Mutations in a minibinder against a bacterial PqqD family protein

Target, a bacterial PqqD family protein: MFRKKENEKALSRREIIDQWLELFPFRQMDYESGDDDRITVLVPHPENWLTRKLLPKPKHPAQKIRLDEIGSFVWRHFDGKHSINTICEKLDEKFGKRVESSRERTVIFAQQLYKNSYIKVFSKKNSDQSTAEDPAGDL

Starting binder: QEEEEEEIEEVFEKFREFFKRALEKAADNPENIEEALEEALEEAEEAIEEEAKSSKEKKLYLAVYETFKNYYKHYPKEIKRYFQEEGQLSFDQ

Structure prediction before any mutation:
């Protein structure tokens, strides 16, 4: 006798954005800075028992993911010391009209990085001593 | 027991070679990876018919085959990403 989960709360788009704005993202991957201020994220290949048995060895130990100019600026602030809202204030100041609607766009970008495990997000500043969050809902 | 573990590993190694060749062919045209994987599965089926000499050996080949088939058919995007050395993410993408 199984009942469907009836009490799952669905968050609206605005509620998701508001939730994420108060979070403190923290990079979980090594990265390189290039001469053009662009960031390249170094992502280790996933490994587990199955991939070791079923996949041939990759040619390189890590995948290199290049970020664009705005993404690189945001990544530099994913240090656990800035909330996403604070990062958006810095984006608005630096890029002006190029980042109209910065809050929604930054949340979407952060969610993408979170889904790829490139970052963790925390509810408190100086996240080394706090528990990582697992926010509900996608935009 | 040790001999059986070596036999199993040899079959895994053989099948990894089929998929390695297929993935290398698809490296220049990643959009063809699913087609290349289907070709690798067909080569593996032929190897079972040509190389398995006993009922016991055929069962081993089939079990390894099903493991590869299930993994490769369910995770084509992860397999594709696994062979990509470089990628890009845009702030708005």
């Amino acid at each position: 006798m199984f009942r469907k989960k009836e009490n799952e709360k669905a968050l609206s788009r605005r509620e998701i954005i508001d939730q994420w704005l108060e979070l403190f993202p923290f990079r979980q991957m090594d990265y390189e800075s290039g001469d053009d201020d662009r960031i390249t994220v170094l992502v280790p290949h996933p490994e587990n028992w199955l991939t070791r048995k079923l996949l041939p060895k990759p040619k390189h130990p890590a995948q290199k993911i290049r970020l664009d100019e705005i993404g690189s600026f945001v990544w530099r602030h994913f240090d656990g010391k800035h909330s996403i809202n604070t990062i958006c204030e810095k984006l608005d100041e630096k890029f002006g009209k190029r980042v109209e609607s910065s809050r929604e766009r930054t949340v979407i970008f952060a969610q993408q990085l979170y889904k790829n495990s490139y970052i963790k997000v925390f509810s408190k500043k100086n996240s080394d001593q706090s528990t990582a969050e697992d926010p509900a809902g996608d935009l | 027991q040790e001999e059986e573990e070596e036999e199993i590993e040899e079959v895994f190694e053989k099948f990894r070679e089929f998929f390695k060749r297929a993935l290398e062919k698809a490296a220049d045209n990643p959009e063809n990876i699913e087609e290349a994987l289907e070709e690798a599965l067909e080569e593996a089926e032929e190897a079972i018919e040509e190389e398995a000499k006993s009922s016991k050996e055929k069962k081993l080949y089939l079990a390894v085959y099903e493991t590869f088939k299930n993994y490769y058919k369910h995770y084509p995007k992860e397999i594709k990403r696994y062979f990509q050395e470089e990628g890009q993410l845009s702030f708005d993408q």

All structures and binding outcomes described here are computed predictions, not measurements.

Trial 1. The binder's glutamate 86 goes to tyrosine, glutamine 88 to arginine and phenylalanine 91 to tryptophan. Computed binding goes up. Like the phenylalanine, Trp91 lies among the target's Ile70, Leu91, Arg105 and Phe109, but it also reaches Val99 and Ser102 and hydrogen-bonds to Thr106, while losing Val74. A larger ring with a donor plausibly suits this partly polar pocket. On the binder's strand, Tyr86 now rests against target Lys64, and position 88 remains peripheral. No mutation is isolated, and all three enter the incumbent, the best design so far.

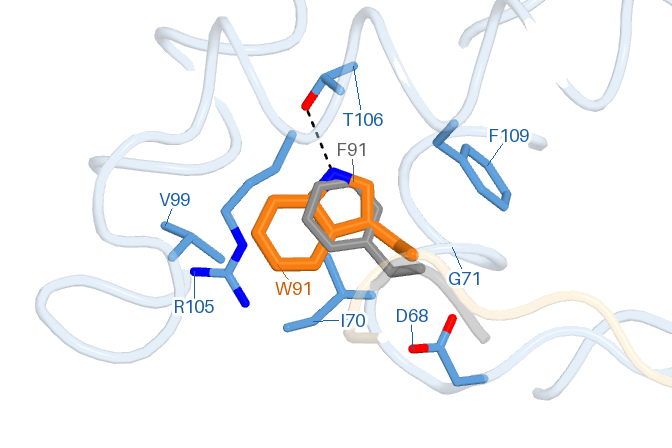
Phenylalanine 91 (gray) to tryptophan (orange), with target residues (blue) including Ile70, Val99, Thr106 and Phe109. In every panel, a dashed line is a polar contact in that particular model; the description keeps to bonds found in a majority of the models.

Trial 2. Changing arginine 16 to glycine, leucine 23 to phenylalanine and tyrosine 71 to aspartate gives a predicted loss. Phe23 adds target Leu55 to its contact with Pro56. However, the binder's first helix loses Arg16's hydrogen bond to the target Lys53 backbone, and its third loses Tyr71's contact with target Leu54. These losses may outweigh the addition, and glycine may also weaken the helix.

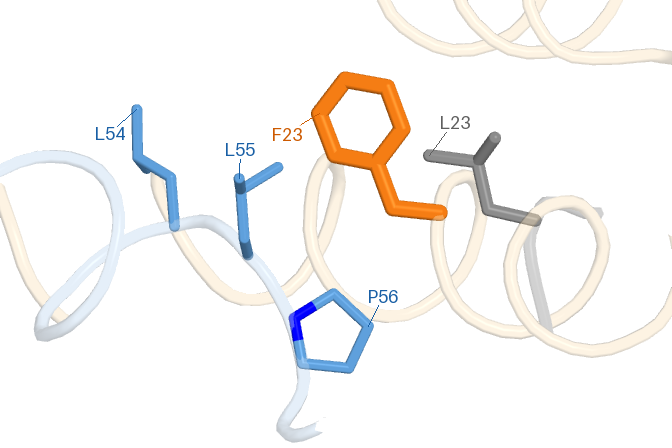
Leucine 23 to phenylalanine, with target Leu54, Leu55 and Pro56.

Trial 3. Glutamine 1 becomes serine, glutamate 78 lysine and glutamate 85 glycine. Computed binding goes down. Binder positions 1 and 78 have no lasting target contact in either form. Gly85, in the loop before the binder's strand, keeps the backbone hydrogen bond to target Lys64 but gives up the glutamate's contact with His60, a possible cause.

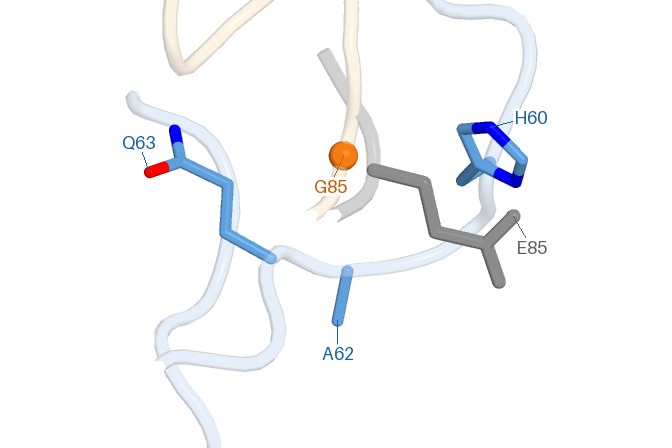
Glutamate 85 to glycine, with target His60, Ala62 and Gln63.

Trial 4. Aspartate 92 to histidine, near the binder's C-terminus, brings a predicted loss, and the variant cannot be placed reliably on the target. The aspartate forms a salt bridge with target Arg105 and a backbone hydrogen bond to Asp68. Histidine lacks the negative charge, so the salt bridge probably matters.

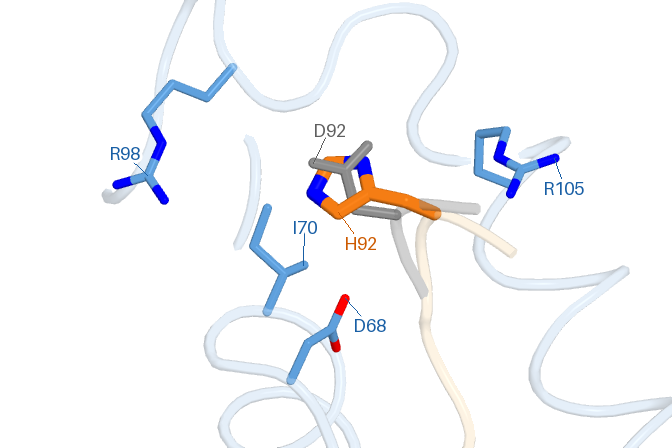
Aspartate 92 to histidine, with target Asp68, Ile70, Arg98 and Arg105.

Trial 5. With phenylalanine 68 changed to valine, tyrosine 82 to arginine and leucine 89 to tyrosine, computed binding falls sharply and the pose becomes uncertain. In the incumbent, Phe68 meets target Leu54, Tyr82 on the fourth helix covers Pro46, Thr51, Leu55 and Pro58, and Leu89 meets Ile65 and Tyr118. Shrinking, charging or enlarging these side chains could each spoil a largely nonpolar fit.

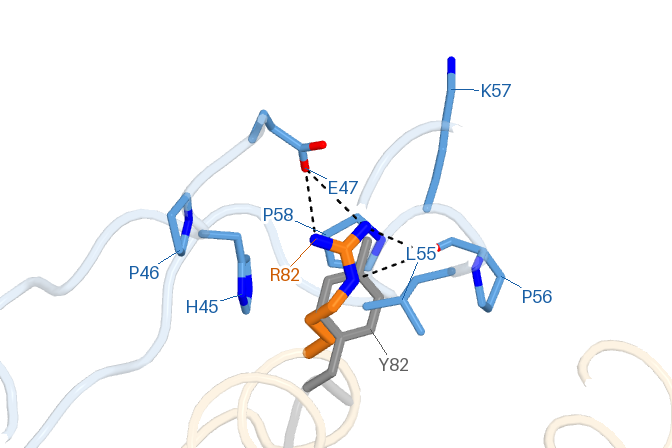
Tyrosine 82 to arginine, with target residues including His45, Pro46, Leu55 and Pro58.

Trial 6. Aspartate 28 to glutamine, phenylalanine 83 to leucine and glutamate 85 to glutamine leave computed binding about level. The binder loses Asp28's salt bridge with target Lys59 and Phe83's contacts with Leu55, Pro56 and Pro58. Its Gln85 trades target His60 and Lys64 for Pro58, Gln63 and a hydrogen bond to the Lys59 backbone, which may compensate. The incumbent stays.

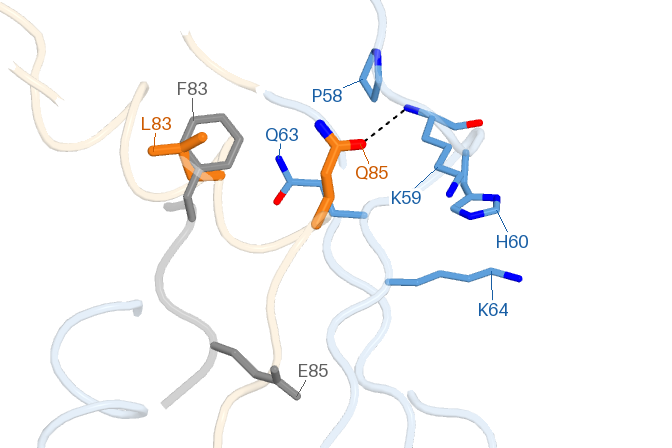
Glutamate 85 to glutamine and phenylalanine 83 to leucine, the old binder overlaid on the new pose, with target Pro58, Lys59, His60 and Gln63.

Trial 7. Tyrosine 82 goes to serine, glutamate 85 to aspartate and serine 90 to aspartate. The predicted loss is large, with no dependable pose. Serine is too small to replace the ring against the target's prolines and Leu55, and Asp85 has less reach toward target His60. Binder Ser90 lies against target Asp68, where a second carboxylate could be repelled. Any of these may contribute.

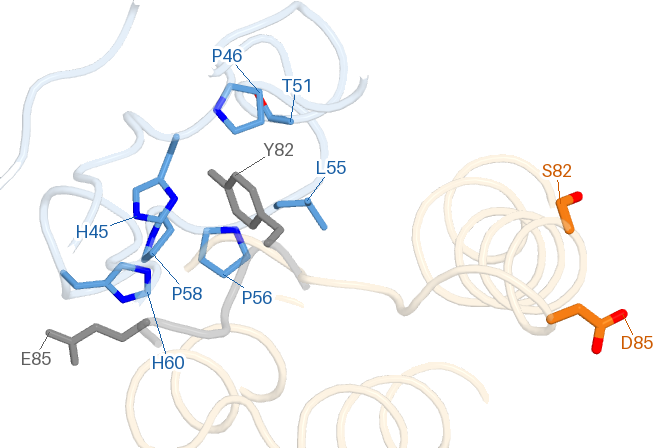
Tyrosine 82 to serine and glutamate 85 to aspartate, overlaid on the earlier pose, with target residues including Pro46, Leu55, Pro58 and His60.

Trial 8. Mutating isoleucine 79 to leucine, glutamine 84 to aspartate and tyrosine 86 to leucine sends computed binding far down and leaves the placement unresolved. In the incumbent, Ile79 touches target Leu55, Gln84 hydrogen-bonds through its backbone to His60 and Gln63, and Tyr86 lies on Lys64. Aspartate, a poor helix former, might distort the end of the fourth helix, but the mutations cannot be separated.

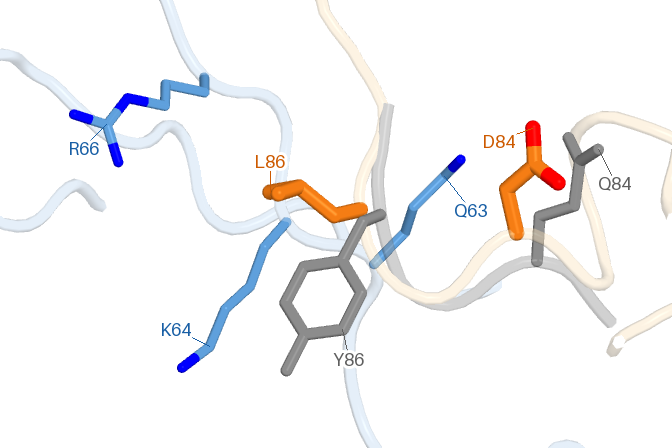
Glutamine 84 to aspartate and tyrosine 86 to leucine, with target Gln63, Lys64 and Arg66.

Trial 9. Glutamate 85 to glycine, made alone, lowers computed binding. The backbone bond to target Lys64 again survives while the side-chain contact with His60 disappears. Binder Tyr86 picks up His60, but binder residues 84 and 92 lose backbone bonds to target Gln63 and Asp68. In this background, glycine may leave the junction of helix and strand too loosely held.

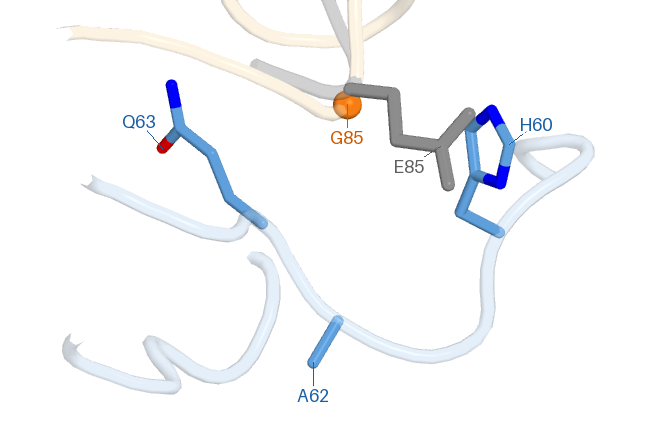
Glutamate 85 to glycine, with target His60, Ala62 and Gln63.

Trial 10. Glutamate 34 becomes lysine, phenylalanine 83 tyrosine and glutamate 85 glycine. A large predicted gain follows. Where Phe83 meets target Leu55, Pro56 and Pro58, Tyr83 runs along Pro56, Lys57 and Lys59 and forms a backbone hydrogen bond with Lys59. Binder Lys34 is away from the interface, and Gly85 keeps its bond to target Lys64. Because glycine alone is unfavorable, the gain presumably needs another mutation, most plausibly Tyr83, whose new position a flexible neighbor might permit. All three pass into the incumbent.

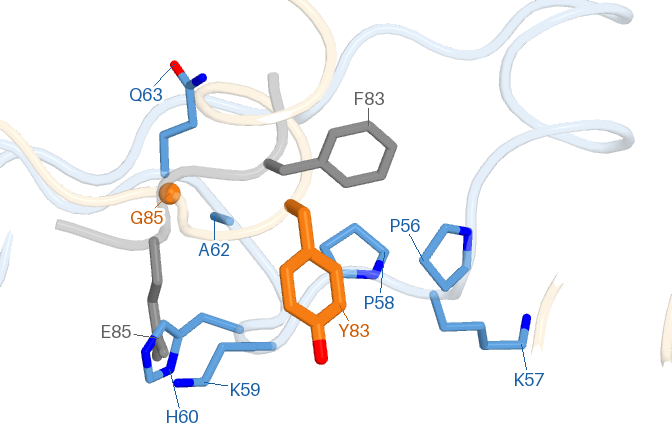
Phenylalanine 83 to tyrosine and glutamate 85 to glycine, with target residues including Pro56, Lys57, Lys59 and His60.

Trial 11. Arginine 16 to tyrosine, phenylalanine 68 to tryptophan and glycine 87 to methionine produce a large predicted loss. Trp68 still meets target Leu54, and Met87 preserves the strand pairing with Lys64 and Arg66. Tyr16 only grazes the target and lacks the bond to its Lys53 backbone, while binder Glu9 and Phe12 also let go of Lys53. A weaker hold there is a likely contributor.

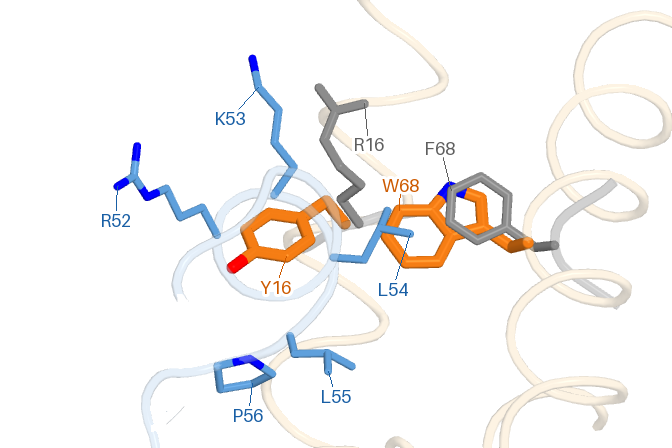
Arginine 16 to tyrosine and phenylalanine 68 to tryptophan, the old binder overlaid on the new pose, with target Arg52 through Pro56.

Trial 12. When glutamine 84 goes to aspartate, arginine 88 to phenylalanine and tryptophan 91 to tyrosine, computed binding drops steeply and no reliable complex emerges. Of the replaced residues, only Trp91 has extensive target contacts. Tyrosine may fill its pocket less well or miss the bond to target Thr106. Asp84 also features in the large predicted loss of trial 8, so it is suspect too.

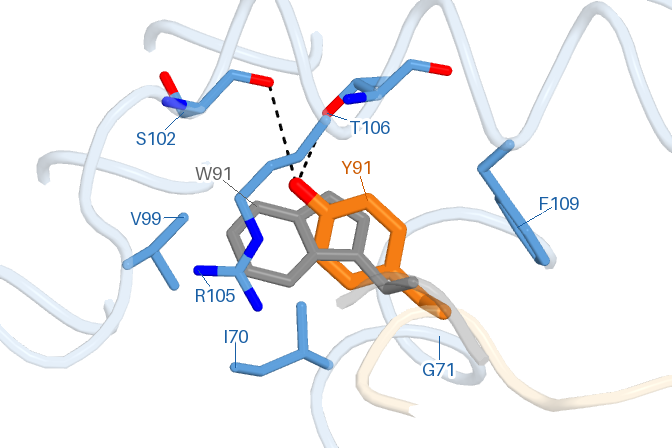
Tryptophan 91 to tyrosine, with target residues including Ile70, Val99, Thr106 and Phe109.

Trial 13. Lysine 20 to glutamate, on the binder's first helix, results in a predicted loss. Both side chains rest on target Pro56, so the contacts do not explain it. An acidic residue near this lysine-rich target loop is evidently no guarantee of a predicted gain.

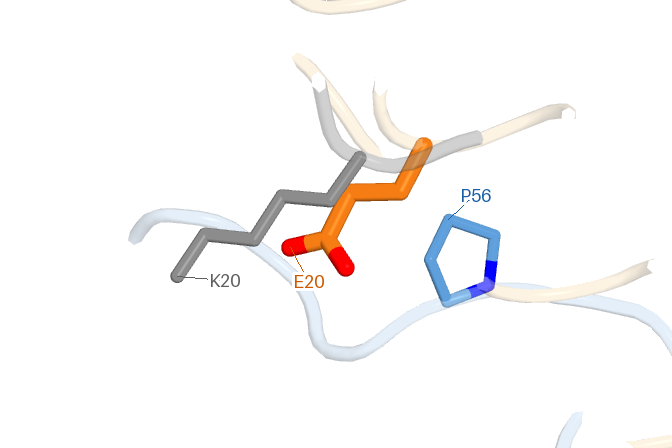
Lysine 20 to glutamate, with target Pro56.

Trial 14. Glutamate 24 is shortened to aspartate, and computed binding goes up. The glutamate has no persistent target contact, whereas Asp24 brushes target Lys59. Farther away, binder Leu89 gains a backbone hydrogen bond with target Asp68. Charge attraction may help, though so light a contact explains little. Asp24 joins the incumbent.

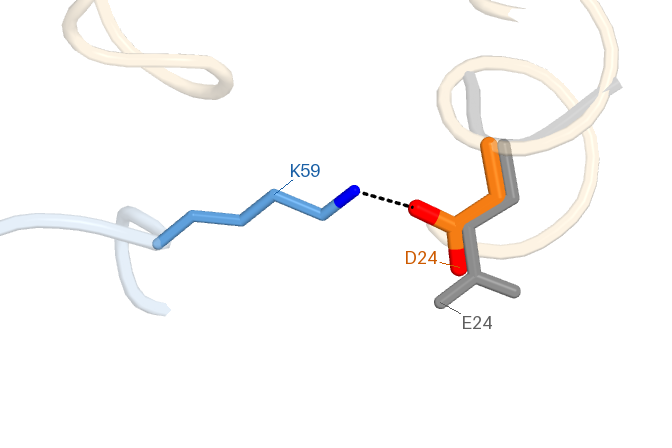
Glutamate 24 to aspartate, the old binder overlaid on the new pose, with target Lys59.

Trial 15. Arginine 81 becomes serine, tyrosine 82 leucine and tyrosine 83 lysine. Computed binding falls heavily, leaving the pose undetermined. The fourth helix gives up Arg81, which touches target Ile65, and both rings that cover the target's proline-rich loop. Leucine offers less surface, and Lys83 could be repelled by target Lys57 and Lys59.

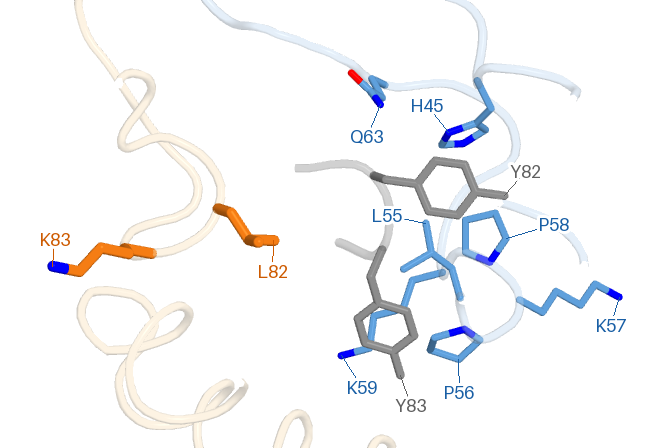
Tyrosine 82 to leucine and tyrosine 83 to lysine, overlaid on the earlier pose, with target residues including His45 and Leu55 through Lys59.

Trial 16. Arginine 88 to lysine makes no appreciable difference to computed binding. Either residue only skims target Ile65 and Arg66, and the charge is conserved, consistent with a minor role for this strand side chain. The incumbent keeps arginine.

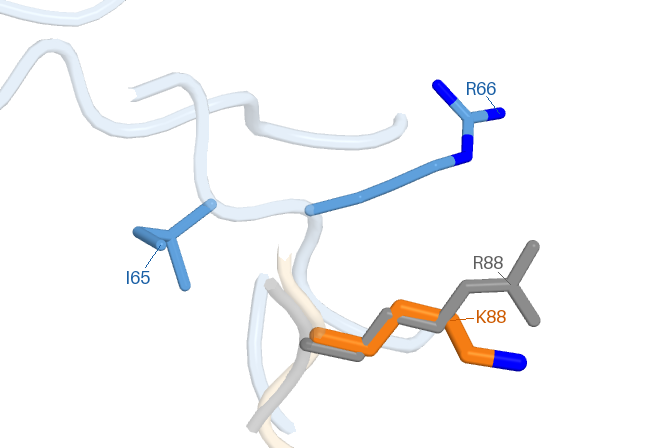
Arginine 88 to lysine, with target Ile65 and Arg66.

Trial 17. Arginine 16 goes to valine, aspartate 24 to glutamine and tyrosine 72 to phenylalanine, for a large predicted loss. Val16 and Phe72 still touch target Leu54, but the hydrogen bonds from these positions to the backbones of target Lys53 and Leu54 vanish, as do their contacts with Leu55. Gln24 shifts from target Lys59 to Pro56. Nonpolar contact alone seems insufficient where the target exposes its backbone.

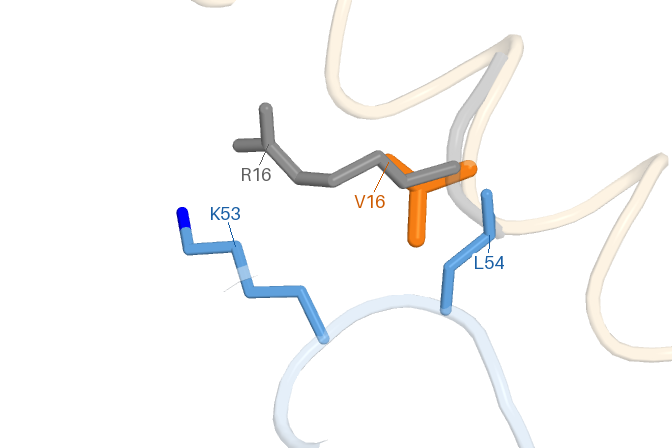
Arginine 16 to valine, the old binder overlaid on the new pose, with target Lys53 and Leu54.

Trial 18. After arginine 81 is changed to glutamate, computed binding is essentially unchanged. The contact with target Ile65 gives way to a faint one with Gln63, and binder Arg88 comes near the like-charged target Arg38. Tolerance of a charge reversal suggests that position 81 contributes little. The incumbent is retained.

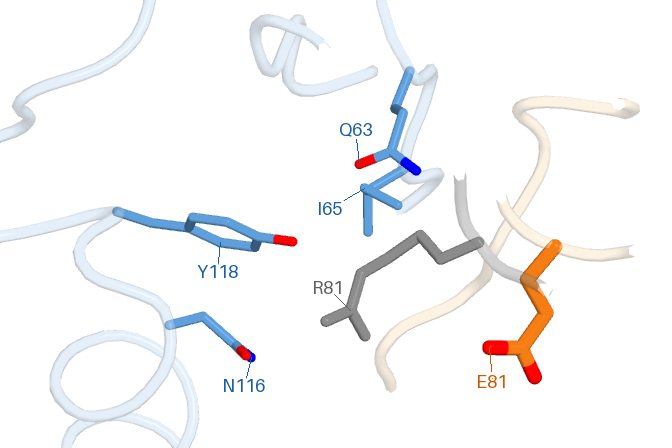
Arginine 81 to glutamate, with target Gln63, Ile65, Asn116 and Tyr118.

The best design is that of trial 14, carrying Asp24, Lys34, Tyr83, Gly85, Tyr86, Arg88 and Trp91. Its computed binding is far above that of the start, and its interface is predicted with confidence.

Final binder: QEEEEEEIEEVFEKFREFFKRALDKAADNPENIKEALEEALEEAEEAIEEEAKSSKEKKLYLAVYETFKNYYKHYPKEIKRYYQGYGRLSWDQ

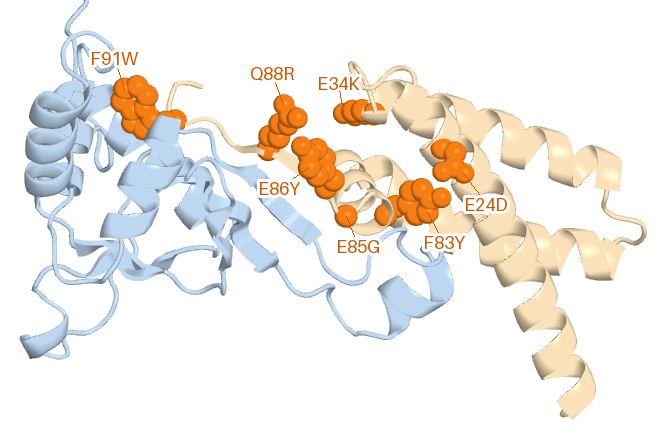
The final complex, with the target pale blue, the binder pale orange and side chains that differ from the start as orange spheres.

The predictions favor a binder that holds three regions, although much of the evidence comes from combined mutations. Around target Lys53 through Lys59, they favor aromatic rings at binder positions 12, 68, 71, 72, 82 and 83, with Arg16 and Tyr72 bonding to exposed target backbone. Lysine is preferred to glutamate at 20, and aspartate to glutamate at 24. Along target Lys64 through Asp68, they favor backbone pairing through binder residues 85, 87 and 89, with Leu89 against target Ile65 and Tyr118. Glycine at 85 is favored only in combination, here with Tyr83 and Lys34. At the pocket lined by target Ile70, Thr106 and Phe109, they favor a large hydrogen-bonding ring, Trp91, followed by Asp92 to pair with target Arg105.

Binder positions 81 and 88 tolerate the single mutations tried. The predictions argue against removing the charge at 92, and every variant that replaces Arg16 or Tyr82, or puts aspartate at 84, shows a predicted loss.